A helix that displays acidic side chains beside a bulky tryptophan poses a mixed chemical problem: a binder must cover nonpolar surface without stranding charged groups away from water. Such a helix, together with a neighboring strand, formed the site for a nanobody against a bacterial DUF4242 domain-containing protein. All structures and binding effects described here were predicted by computation, and none was measured.

Target sequence: MARVIVERAFDQPASFADIQAREDQFAWCLEQHRVKFIRSYFSKDRRRMICEYEAPDAETVREVQRTASMPFERIWTAEAFEWE

Starting nanobody: EVQLVESGGGLVQPGGSLRLSCAASGRTFGVVQMGWFRQAPGKGRELVASIIVSTDIPYYPDSVEGRFTISRDNAKRMVYLQMNSLRAEDTAVYYCAAVRRDAGGQYEFYWGQGTQVTVSS

Predicted starting complex, target first:
């Protein structure tokens, strides 16, 4: 399992509720591919979003995002660090 | 935890109709989606209908589009599947399913025990 980052950009301001409803619709697909939502950061102008997932790899997340027709710019594997 | 109990399965002729019911109980607060899956012998479980709780927007795969209709009665905590124009290939165990989202955004999946639908001449 790896930490996977999805970068999204929207041409018009988007609603978090609408994005969440879209993901809810594909909750079964996420489960079948072992993709788990961790957290999300949504810009104040509602035009950029960063989503964190735990998943087997970035390609698995890409397949699920395309199946759900979720917009994304880049998807990459990350390692998390915390300050001490 | 969410409990789901299906009913309404049975034997029906090709071209016939059947209505499945699912009673939901327990901690239904936070349920965001409900649906129906089916599993034929030797095959995987497949989605046949779902409905988003907040919007009542349904979804159907192509195999059942136009023949099956999902609906809800929120007051009775019921979900229904109306199945019309039934075919032999619709023969399966049908499962009611629910998806609950917790405060952290994680999904929890709940299943009923299943109800048998048999379509034969």
């Amino acid at each position: 399992m790896a930490r996977v980052i999805v970068e999204r950009a929207f041409d018009q301001p988007a609603s978090f509720a609408d994005i969440q409803a879209r993901e809810d619709q594909f909750a079964w697909c996420l489960e079948q591919h072992r993709v788990k939502f961790i957290r999300s950061y949504f810009s104040k102008d509602r035009r950029r979003m960063i989503c964190e997932y735990e998943a087997p790899d970035a390609e698995t997340v890409r397949e699920v995002q395309r199946t759900a027709s979720m917009p994304f710019e880049r998807i990459w594997t990350a390692e998390a660090f915390e300050w001490e | 935890e969410v409990q789901l109990v299906e009913s309404g399965g049975g034997l029906v002729q090709p071209g016939g109709s059947l209505r499945l019911s699912c009673a939901a109980s327990g901690r239904t607060f936070g349920v965001v989606q409900m649906g129906w899956f089916r599993q034929a012998p030797g095959k995987g479980r497949e989605l046949v209908a779902s409905i988003i709780v907040s919007t009542d927007i349904p979804y159907y795969p192509d195999s059942v589009e136009g023949r099956f209709t999902i609906s809800r009665d929120n007051a009775k905590r019921m979900v229904y599947l109306q199945m019309n124009s039934l075919r032999a290939e619709d023969t399966a165990v049908y499962y009611c399913a629910a998806v609950r989202r917790d405060a952290g955004g994680q999904y929890e999946f709940y299943w009923g025990q299943g109800t048998q639908v048999t379509v034969s001449s």

Residues are numbered sequentially along each chain, without an antibody numbering scheme. In the starting model, the nanobody's Val32 and Gln33 (CDR1), Ile52 (CDR2), and Arg101 and Tyr107 (CDR3) gathered around the target's Asp24. Its Phe109 (CDR3) and framework residues Phe37 and Trp111 lay against the target's Trp28. Each trial altered the reference, meaning the best design up to that point.

Trial 1 introduced R101T/Y107I into CDR3, and predicted affinity fell steeply. Arg101 had formed a salt bridge with the target's Asp24 and a hydrogen bond with Gln20, while Tyr107 had hydrogen-bonded to Asp24 and rested against Glu23, Ala27 and Leu30. The shorter replacements offered neither the charge nor the phenolic hydroxyl. No reliable binding arrangement emerged, and the loss could not be assigned to either substitution alone.

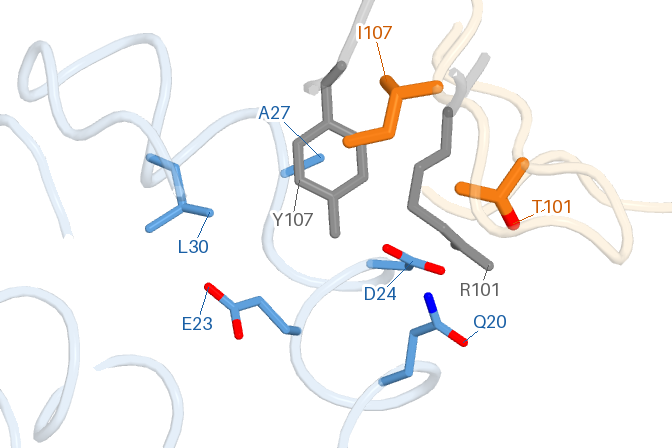
R101T/Y107I beside target Gln20, Glu23, Asp24, Ala27 and Leu30, with old side chains gray, new ones orange and target residues blue. These views use one predicted model apiece and draw its polar contacts as dashes; the description keeps to bonds found in a majority of the models.

In trial 2, with Q106R in CDR3, predicted affinity was essentially unchanged. Gln106 had hydrogen-bonded to the backbone of the target's Phe37, on the strand, whereas arginine only grazed that residue. That bond appeared dispensable, and the starting design remained the reference.

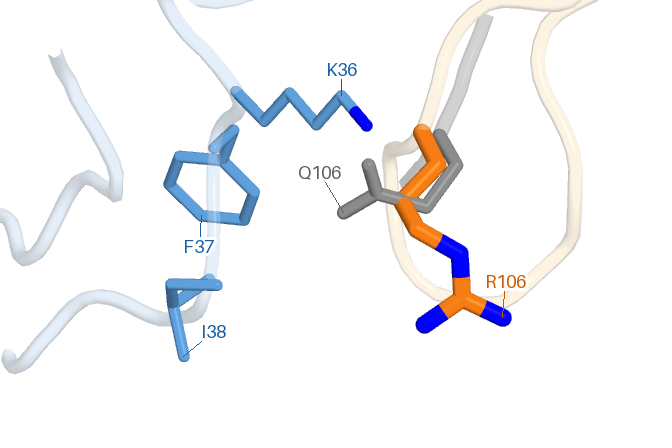
Q106R near target Lys36, Phe37 and Ile38.

Trial 3 compared the reference with I52T/F109Y, and the variant was the better predicted binder. Tyr109 kept the phenylalanine's contacts with the target's Ala27, Trp28 and Glu31 and added a hydrogen bond to the Ala27 backbone. The smaller Thr52 largely withdrew from Asp24 and Gln25, while the binder's Gln106 and Tyr107 gained bonds to the target backbone. The added hydroxyl was a plausible contributor, although its effect was not isolated. Both substitutions were carried forward.

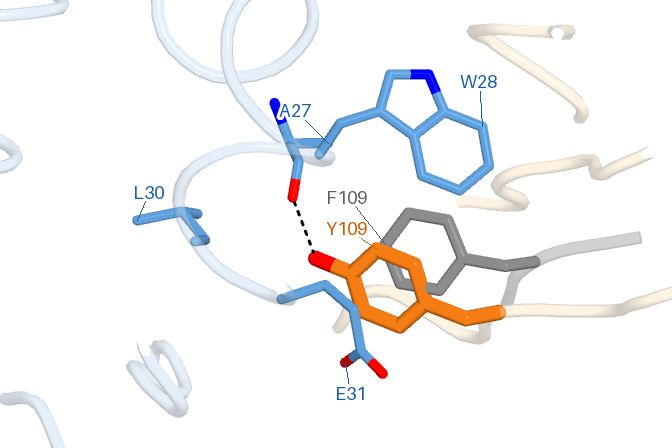
F109Y with target Ala27, Trp28, Leu30 and Glu31.

With S50Y/V99Y, in trial 4, predicted affinity dropped sharply. Ser50 in CDR2 had sat at the edge of the target's Trp28, and Val99 in CDR3 had fitted against Ala27 and Trp28. The variant could not be placed with confidence, perhaps because the added rings crowded the space that the tryptophan needed.

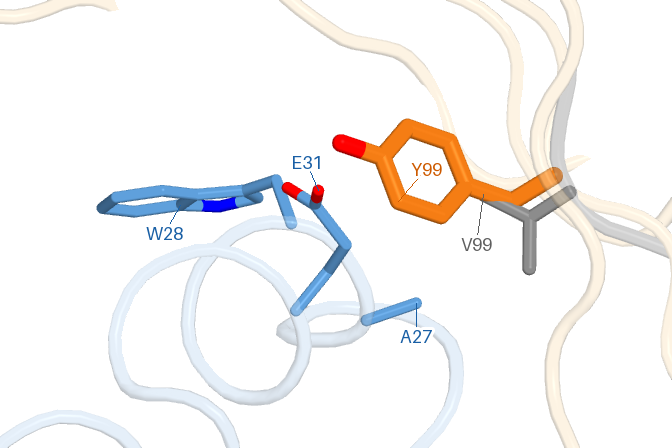
V99Y near target Ala27, Trp28 and Glu31.

Once G105S/Y109W was in CDR3, in trial 5, computed affinity was about the same. Trp109 covered the same target residues as tyrosine but lost the bond to Ala27. Ser105 supplied a hydrogen bond to the target's Gln20 that glycine had lacked, and the binder's Gln33 gained bonds to the helix backbone. Gains and losses may have canceled, and the reference was kept.

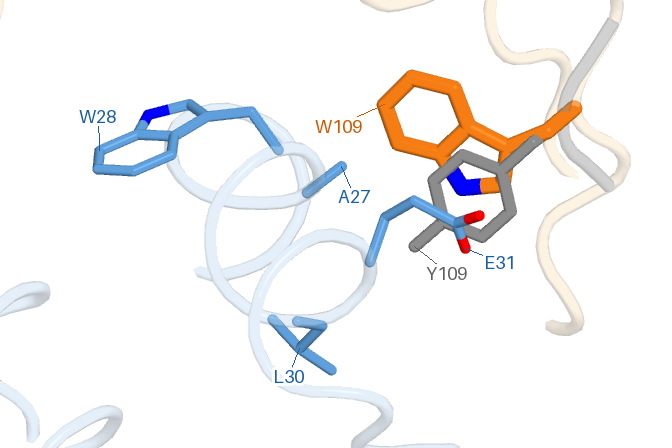
Y109W with target Ala27, Trp28, Leu30 and Glu31.

Trial 6 tested R101E, and the reference was by far the better predicted binder. Arginine had paired with the target's Asp24 and hydrogen-bonded to Gln20; the glutamate variant found no dependable fit. Replacing a salt bridge with facing carboxylates was the likely cause.

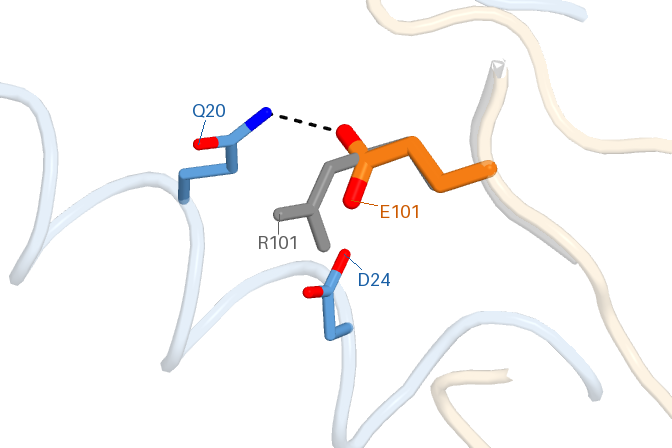
R101E near target Gln20 and Asp24.

Trial 7 applied Q106R to the design carrying Thr52 and Tyr109, and predicted affinity rose. Glutamine had bonded to the backbone of the target's Phe37 and Ile38. Arginine kept only the Ile38 bond and brought its charge close to the target's Arg39, so the contacts did not explain the gain. A substitution that had been neutral in trial 2 thus helped in another background, and it entered the reference.

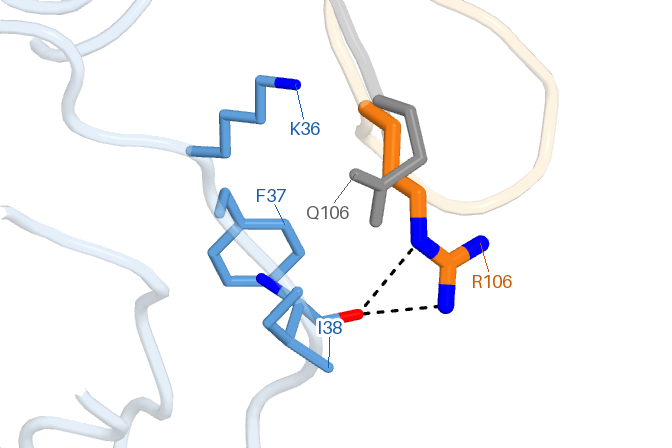
Q106R beside target Lys36, Phe37 and Ile38.

With A97Y/R106N in CDR3, in trial 8, predicted affinity was higher. Asn106 gave up the bond to the target's Ile38 but removed the like charge near Arg39. Tyr97 made less contact with the target's Trp28 than alanine had. Around it the interface shifted: the binder's Leu47 met Trp28, and Gln33 bonded to the backbone of Gln25 and Trp28. The pair was carried forward.

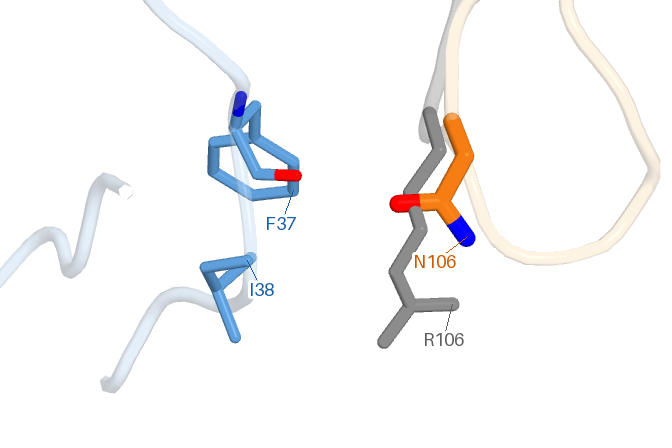
R106N near target Phe37 and Ile38.

Trial 9 made the reversion Y97A, and the reference was the much stronger predicted binder. Alanine regained contact with the target's Trp28, as did the binder's Val99 and Tyr109, but the Leu47 contact and the new Gln33 bonds disappeared. This single change suggested that Tyr97 acted indirectly, by shaping how its neighbors received the helix.

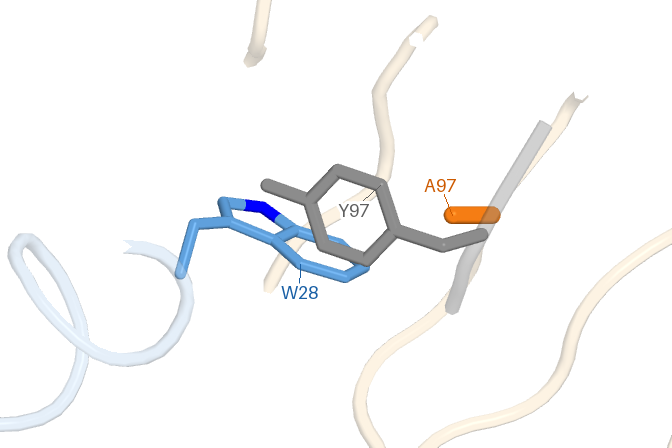
Y97A beside target Trp28.

For Y107D/Y109M, in trial 10, predicted affinity fell heavily. The tyrosines had spanned the target helix from Glu23 to Glu31, hydrogen-bonding as well as covering surface, and without them no credible complex was modelled. Asp107 would have put negative charge beside the target's Glu23 and Asp24, and Met109 lacked a ring; either could have contributed.

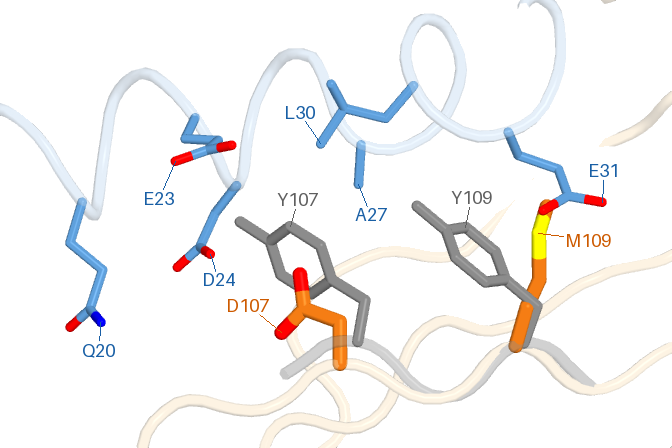
Y107D/Y109M laid onto the earlier design's pose, near target Glu23, Asp24, Ala27, Leu30 and Glu31.

Once Y109R was in the sequence, in trial 11, predicted affinity was far lower. Tyrosine had lain across the target's Ala27 and Glu31, bonding to the Ala27 backbone. Arginine might in principle have paired with Glu31, yet the variant had no well-defined placement. A flexible, charged chain appeared to be a poor substitute for the ring.

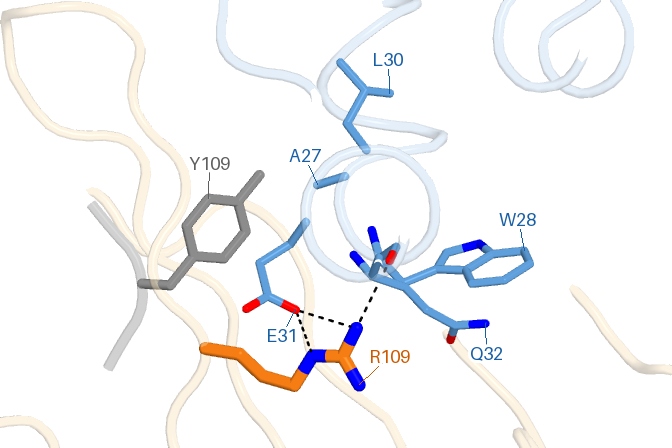
Y109R near target Ala27, Trp28 and Glu31.

In trial 12, Y59V/Y109I was a much weaker predicted binder than the reference. Ile109 retained contact with the target's Glu31 but lost Ala27. In CDR2, Tyr59 had flanked the target's Trp28, whereas valine met Gln25 instead. The binder's Phe37 and Leu47 also lost their hold on Gln32, suggesting that removing both rings had reseated the helix.

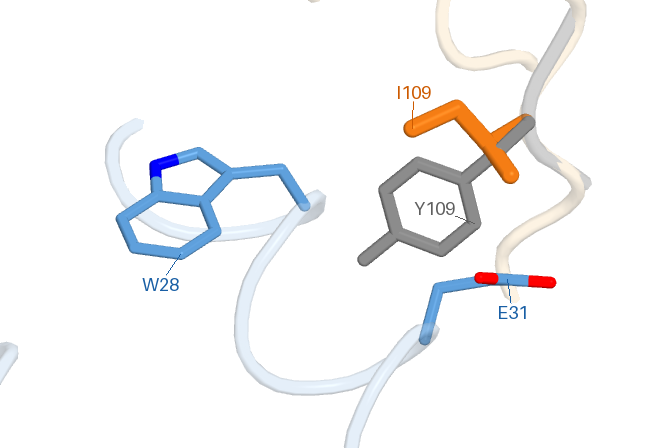
Y109I with target Trp28 and Glu31, the old binder laid onto the new pose.

For Y97N/Y107R, in trial 13, predicted affinity declined. Arg107 formed salt bridges with the target's Glu23 and Asp24 but surrendered the tyrosine's backbone bonds and its contacts with Ala27 and Leu30. Asn97 made no lasting contact with the target. Given trial 9, the loss of Tyr97 might have accounted for the decline, so the arginine could not be judged separately.

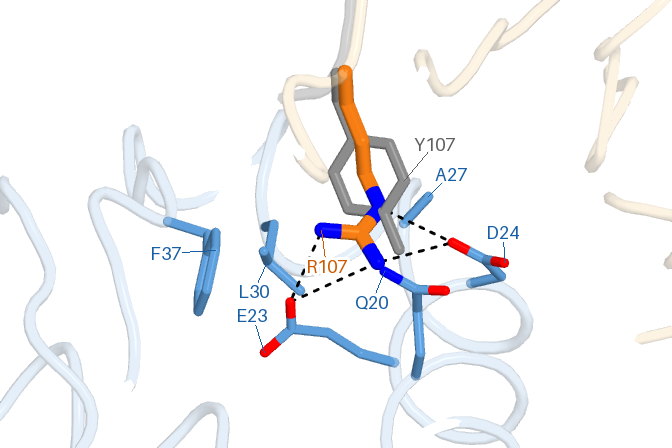
Y107R with target Glu23, Asp24, Ala27 and Leu30.

With T52I/Y109F, in trial 14, computed affinity was lower. Ile52 restored contact with the target's Gln25 and Phe109 reached Trp28, but the hydrogen bond to Ala27 vanished, along with the contact between the binder's Ser50 and Trp28. The result agreed with trial 3, again without separating the substitutions.

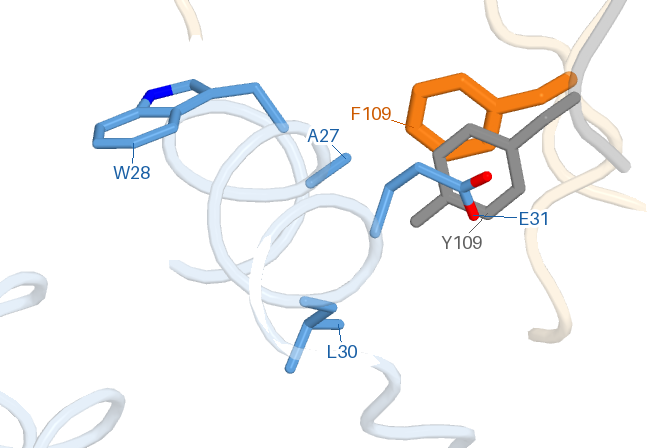
Y109F with target Ala27, Trp28, Leu30 and Glu31.

Trial 15 set Y107L against the reference, and neither was clearly the better predicted binder. Of the tyrosine's many interactions, leucine kept only contact with the target's Glu23. The binder's Arg101, however, gained a salt bridge to Glu23 and a bond to the Gln20 backbone, which may have compensated. Tyr107 was retained, though it was more replaceable than its contacts implied.

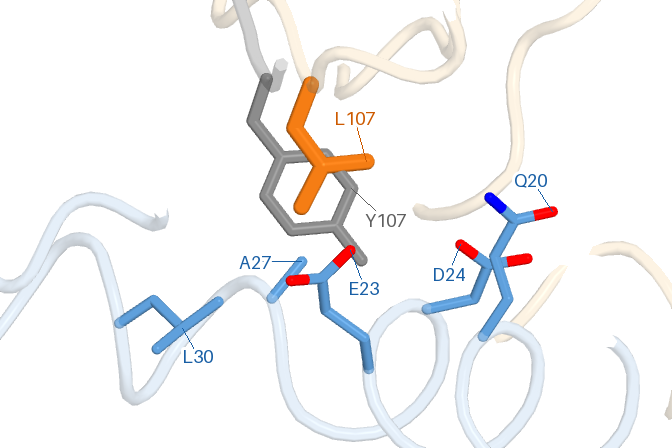
Y107L with target Glu23, Asp24, Ala27 and Leu30.

For N106R, in trial 16, predicted affinity rose. Asparagine had only brushed the target's Phe37 and Ile38; the longer arginine hydrogen-bonded to the Ile38 backbone, apparently outweighing any repulsion from Arg39. This pointed to Tyr97 as the source of the gain in trial 8. Arg106 returned to the reference.

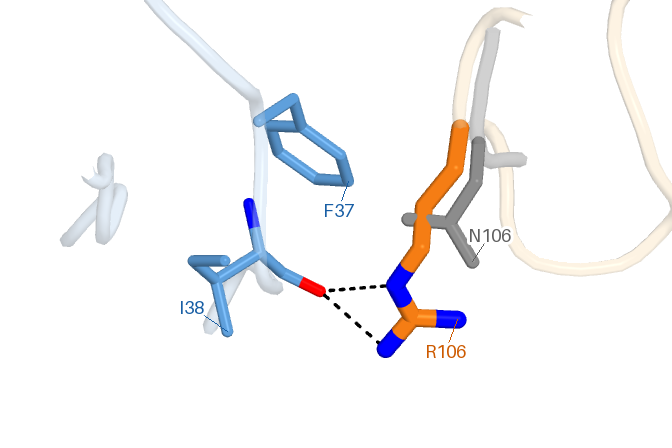
N106R beside target Phe37 and Ile38.

Once Q33N was in CDR1, in trial 17, predicted affinity was lower. Asparagine preserved the bonds to the backbone of the target's Asp24 and Gln25 but lost both the bond and the nonpolar contact with Trp28. Being one methylene shorter, it probably could not span that stretch of helix, and glutamine was kept.

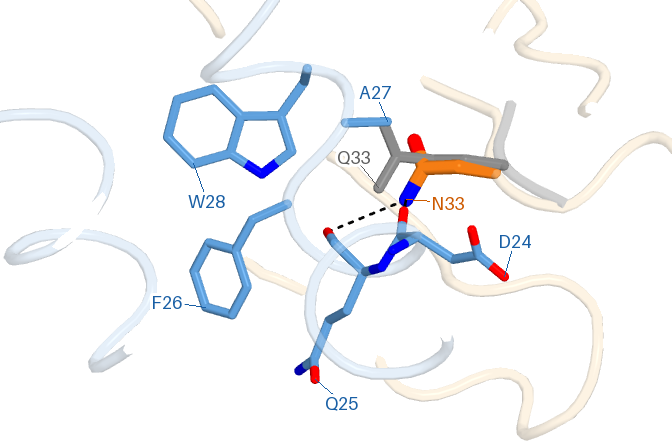
Q33N with target Asp24, Gln25 and Trp28.

The best design overall was that of trial 16, carrying I52T/A97Y/Q106R/F109Y. It was predicted to bind far better than the starting nanobody, with a confidently modelled interface.

Final nanobody: EVQLVESGGGLVQPGGSLRLSCAASGRTFGVVQMGWFRQAPGKGRELVASITVSTDIPYYPDSVEGRFTISRDNAKRMVYLQMNSLRAEDTAVYYCYAVRRDAGGRYEYYWGQGTQVTVSS

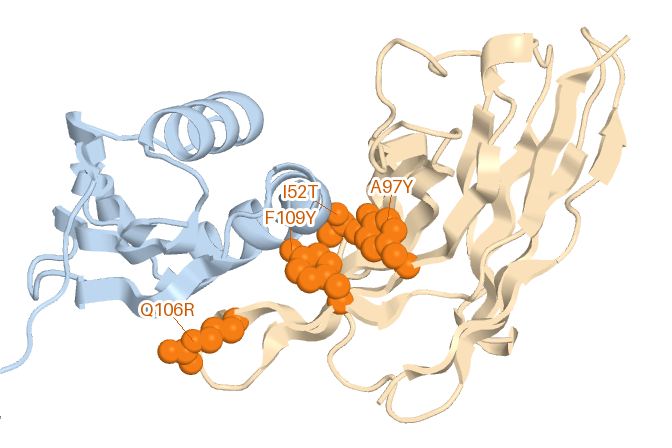
The whole final complex, with the target pale blue, the nanobody pale orange and side chains that differ from the start as orange spheres.

For this target, the predictions favored a positive charge at binder position 101, facing Asp24, and a glutamine at 33 long enough to reach the backbone from Asp24 to Trp28. They favored an aromatic ring at 109 over Ala27 and Glu31, with tyrosine and Thr52 preferred as a pair. The target's Trp28 was best accommodated among the binder's Phe37, Leu47, Ser50 and Tyr59, with Tyr97 apparently supporting that arrangement. Arginine at 106 was favored when it reached the Ile38 backbone, while 107 accepted tyrosine or leucine. The predictions argued against an acid at 101, arginine at 109, tyrosines at both 50 and 99, and shortening the side chains at 33 or 97. Aspartate at 107 and aliphatic residues at 109 were also suspect, although they were tested only alongside other substitutions.